A minibinder for a bacterial DUF1905 domain-containing protein

The target was a bacterial DUF1905 domain-containing protein.

Target sequence: MHRFSAVIKIIGVNPYVHVPEDVLKAVYKQAGKDRGKIPVQITIDGHAFPQTLIKYSGDWRLYLNTPMRKAAGKEVGDTAIFEIAYDAVSREIPMHPKFKTALTKNKEAETVFEGLRPSLKQEIVRYLSHLKTEESLERNVVRAINFLLGKERFIGRDKP

Starting binder: MPSEEEIIKRVDSILDEVNYELFKLKQEKEKNGESTHFTKEELFEIFKDFFGPGKLSKEELELFFKKFKKQLPDDVDDDDLDEIMEEFLDQ

Every structure and outcome here came from computation, and no affinity was measured.

We began with E17D, K31M and D75E in the binder, and predicted affinity declined from the baseline, our best design so far. In the first helix, E17 had grazed the target's R143 and K31 had hydrogen-bonded to the backbone of its K37, while D75, in a loop, had brushed K132. The variant could not be placed reliably, so no single replacement could be blamed.

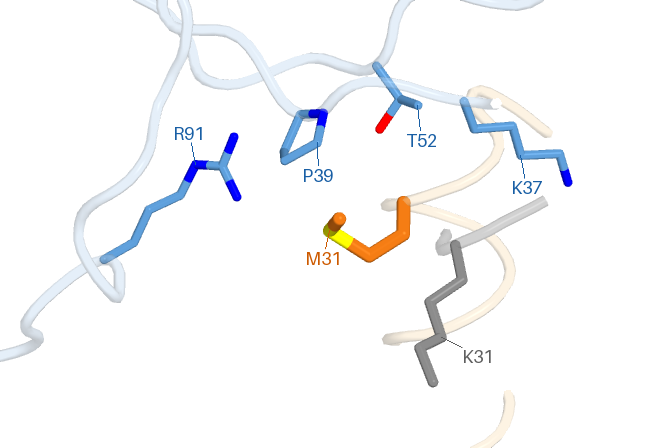
K31M near target K37, P39, T52 and R91, with the old side chain gray, the new one orange and target residues blue. Dashes in these pictures mark polar contacts in a single prediction; a bond that most other predictions lack is treated as absent in the text.

With L15Y, N19Y and F23N, all in the first helix, predicted binding weakened. L15 had skimmed the target's R139, N19 had rested on L131, and F23 had lain against R126, Y127 and H130. Losing that ring was a plausible cause, but the variant's position was uncertain and the replacements came together.

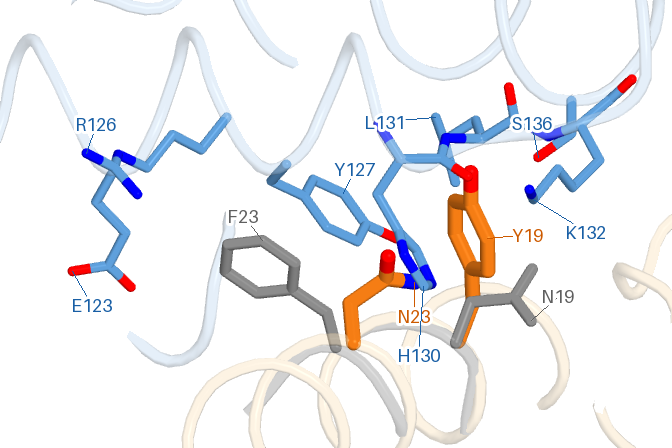
N19Y and F23N, overlaid on the earlier pose, near target R126, Y127, H130 and L131.

Once Q71E was introduced in the third helix, the binder was predicted to hold the target more tightly. Glutamine had only brushed the target's K132, T133 and S136. Glutamate hydrogen-bonded to T133, S136 and the K132 backbone, probably because a carboxylate readily accepts bonds from hydroxyls and backbone amides. Binder K26 also no longer sat near the like-charged K132. This became the baseline.

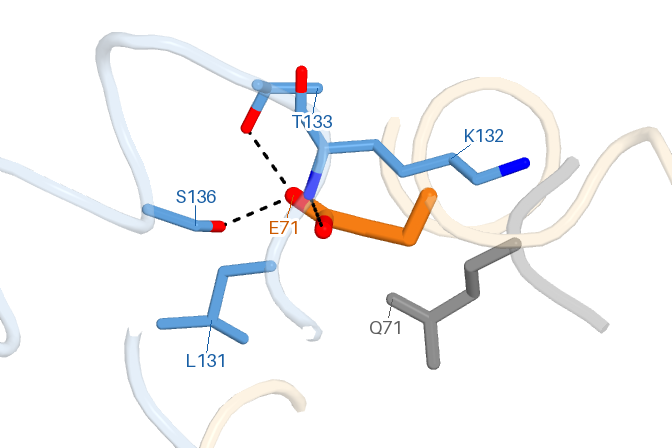
Q71E beside target L131, K132, T133 and S136.

The computed call for Q27E, in the first helix, was a gain. Glutamine had hardly reached the target's R126, whereas glutamate formed a salt bridge with it, offering a complementary charge at nearly the same size. We carried it forward alongside Q71E.

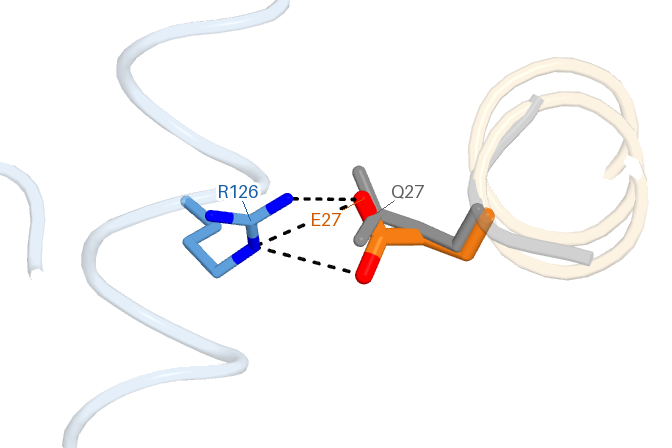
Q27E beside target R126, with the old binder overlaid on the new pose.

Against that baseline, S35P roughly tied on predicted affinity. The loop serine had no consistent partner, and proline settled against the target's N14 and Y63, but the bridge from E27 to R126 disappeared. The effects may have cancelled, and we kept serine.

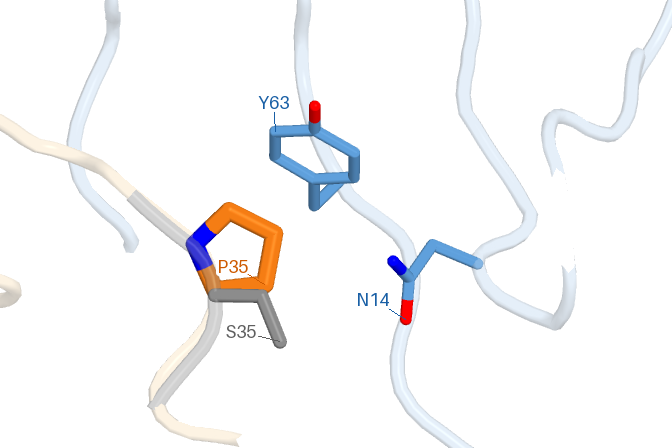
S35P near target N14 and Y63, with the old binder overlaid on the new pose.

For the variant with Y20K, F23T and N32E, predicted binding strength shrank sharply. Y20 had nestled against the target's Y127 and I155 while hydrogen-bonding to E123 and the I155 backbone. F23 had covered E123, R126, Y127 and H130, and N32 had no regular contact. No dependable pose emerged, and removing both aromatic rings from the first helix seemed the likeliest explanation.

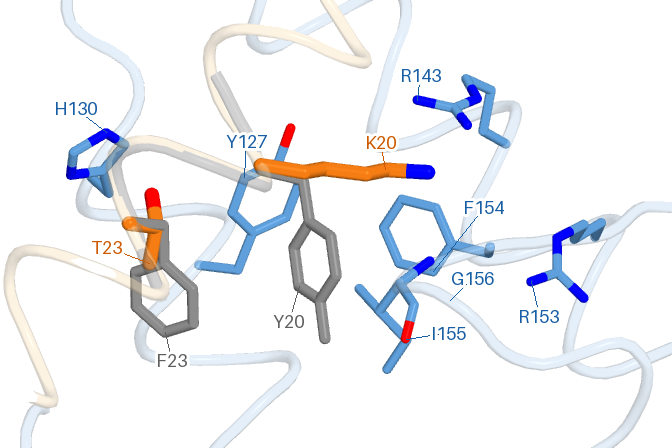
Y20K and F23T, overlaid on the earlier pose, near target Y127, H130, R143 and I155.

F23L, E27F and E71I together brought a steep predicted decline from the baseline. Leucine still met the target's Y127 and H130 but missed E123 and R126. Phenylalanine at 27 leaned on R126 and H130 without a salt bridge, and isoleucine could not make E71's hydrogen bonds. The binder shifted, and although Y20 gained packing against E123, it lost its bond to I155, and N19 left L131. Nonpolar contact apparently made a poor substitute for the glutamates, though the smaller residue at 23 may also have mattered.

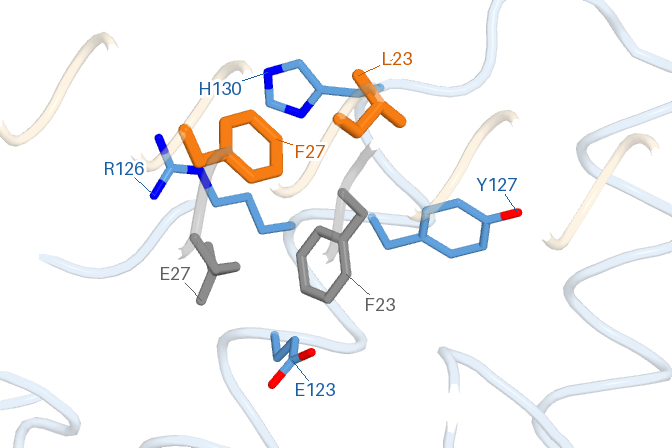
F23L and E27F against target E123, R126, Y127 and H130.

With H37Q, predicted binding held about steady. Neither side chain at this binder loop position engaged the target consistently, which probably explained the indifference. The baseline stood.

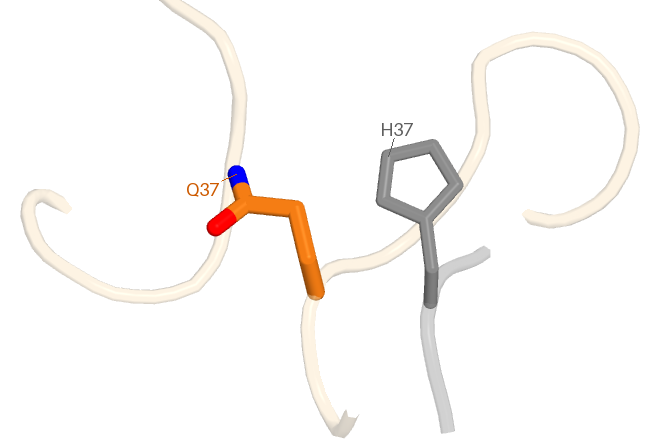
H37Q, with no target residue close enough to be drawn.

Once F23Y was made, the binder was predicted to bind far more loosely. Tyrosine still lay against the target's R126, Y127 and H130, but no longer E123. Elsewhere, binder D74 gained a salt bridge to K132, while N19 lost L131 and E71 lost its bond to the K132 backbone. The only chemical difference was a hydroxyl, which suggested that this site tolerated little extra length or polarity.

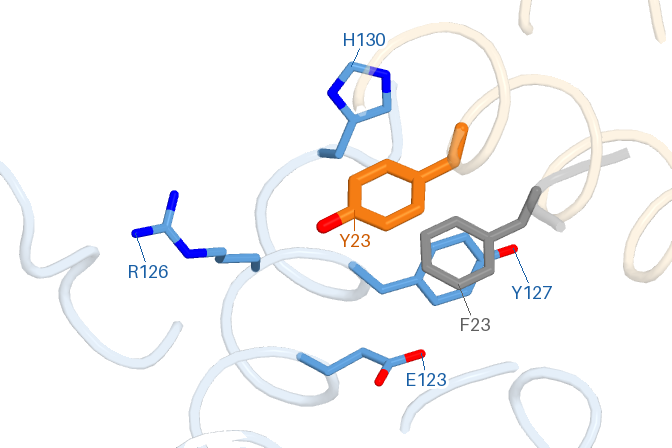
F23Y against target E123, R126, Y127 and H130.

The computed call for E27K was a loss. The salt bridge to the target's R126 vanished, and lysine merely grazed E123. Together with the earlier glutamine, this argued for a negative charge facing that arginine, so E27 stayed.

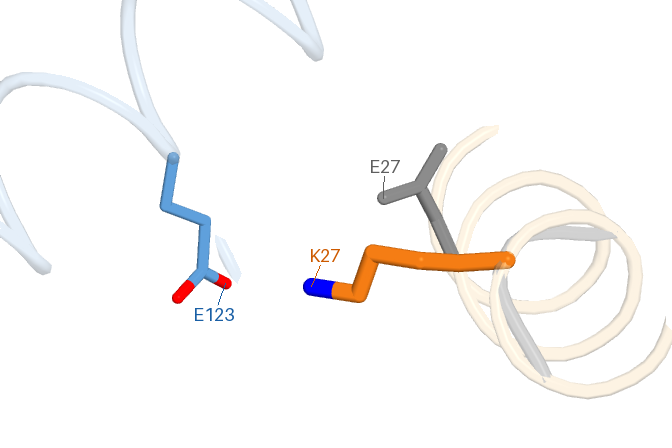
E27K near target E123, with the old binder overlaid on the new pose.

Against the baseline, F23N alone lost heavily on predicted affinity. The ring's contacts with the target's E123, R126, Y127 and H130 gave way to no trustworthy pose at all. Asparagine was presumably too small and polar to cover that surface, and this time no accompanying replacement could share the blame.

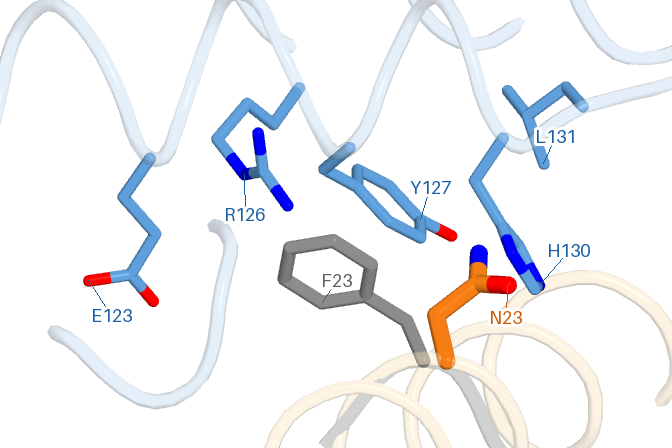
F23N, overlaid on the earlier pose, near target E123, R126, Y127, H130 and L131.

For G33S, predicted binding strength stayed much the same. Neither glycine nor serine made lasting contact with the target from this loop, and we retained glycine.

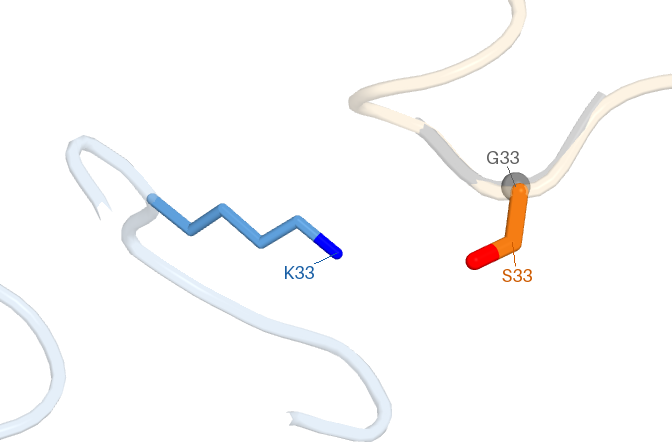
Binder G33S near target K33, with the old binder overlaid on the new pose.

D16Q, F23Q and E30N, all in the first helix, produced a large predicted drop from the baseline. D16 had formed salt bridges with the target's R139 and R143, a hydrogen bond with N140 and a backbone hydrogen bond with Y127. E30 had paired with R126. Neutral amides removed both charges along with the F23 ring, and the variant found no convincing placement. Since other changes at 23 had been costly on their own, the value of either acid remained unresolved.

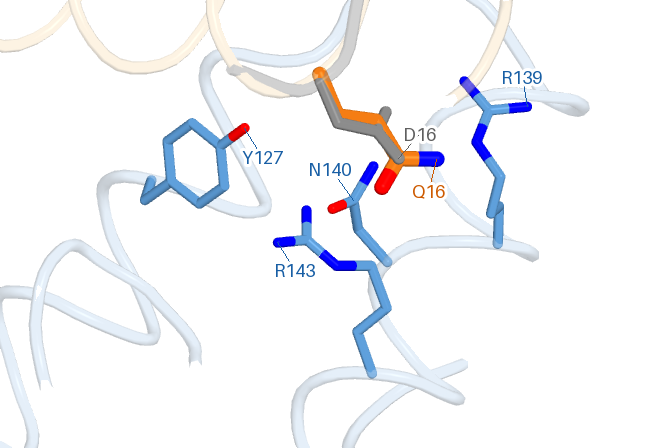
D16Q, overlaid on the earlier pose, near target Y127, R139, N140 and R143.

With F23Y, E27Y and K31T, predicted binding weakened greatly. Tyrosine at 23 again missed the target's E123, and tyrosine at 27 rested on R126 without the salt bridge. Threonine just reached K37, where K31 by now had no stable contact. The pose moved, with binder D74 again pairing with K132 and N19 leaving L131. The other replacements evidently did not rescue F23Y.

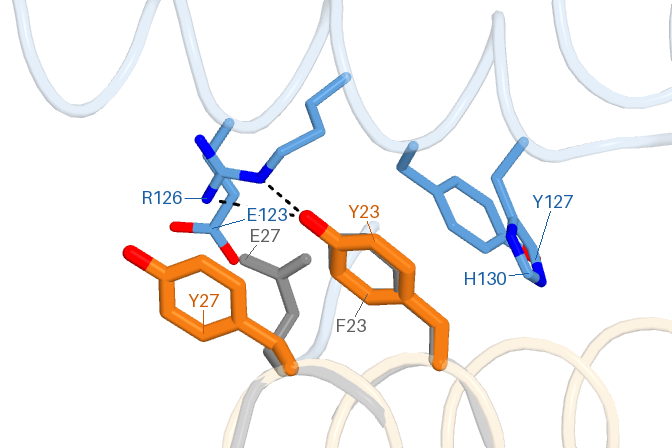
F23Y and E27Y near target E123, R126, Y127 and H130, with the old binder overlaid on the new pose.

Once I8E, D12N and N19L were introduced in the first helix, the binder was predicted to bind more tightly. Leucine kept asparagine's contact with the target's L131, plausibly a better nonpolar match. N12 still lay against R139, giving up a salt bridge but also escaping the like charge of E135. E8, where isoleucine had been unengaged, brought a new negative charge near E135, which hardly explained a gain. We kept all three without knowing which deserved the credit.

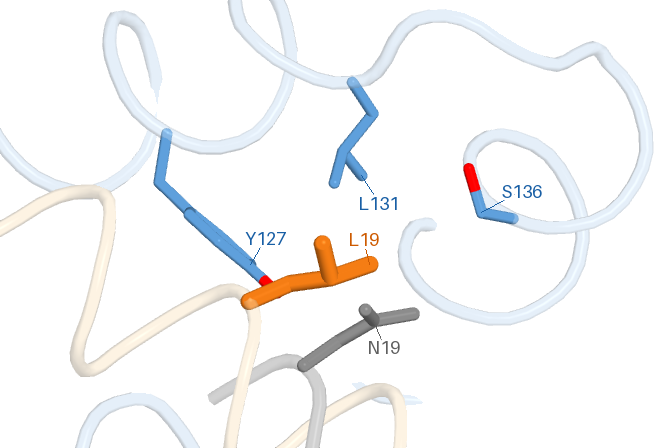
N19L beside target Y127, L131 and S136.

That variant was the best overall. It carried I8E, D12N, N19L, Q27E and Q71E, had a confidently modelled interface, and was predicted to bind far better than the starting binder.

Final binder: MPSEEEIEKRVNSILDEVLYELFKLKEEKEKNGESTHFTKEELFEIFKDFFGPGKLSKEELELFFKKFKKELPDDVDDDDLDEIMEEFLDQ

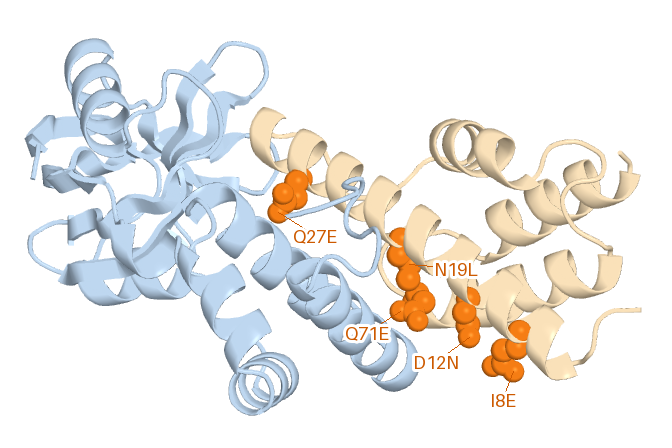
The whole final complex, with the target pale blue, the binder pale orange and side chains differing from the start as orange spheres.

So what did this target want? Most clearly, the predictions favored phenylalanine at binder position 23, against the target's R126, Y127 and H130. They also favored glutamate at 27 to pair with R126, and glutamate at 71 to accept hydrogen bonds from T133 and S136.

The final interface further rested on binder D16 between R139 and R143, Y20 against Y127 and I155, L19 on L131, and salt bridges from E17 to R143 and K67 to E135, though none of these was tested alone. Single replacements at loop positions 33, 35 and 37 made little difference. The predictions argued against a positive charge at 27, against trading the glutamates for nonpolar side chains, with less certainty, and above all against replacing F23, even with tyrosine.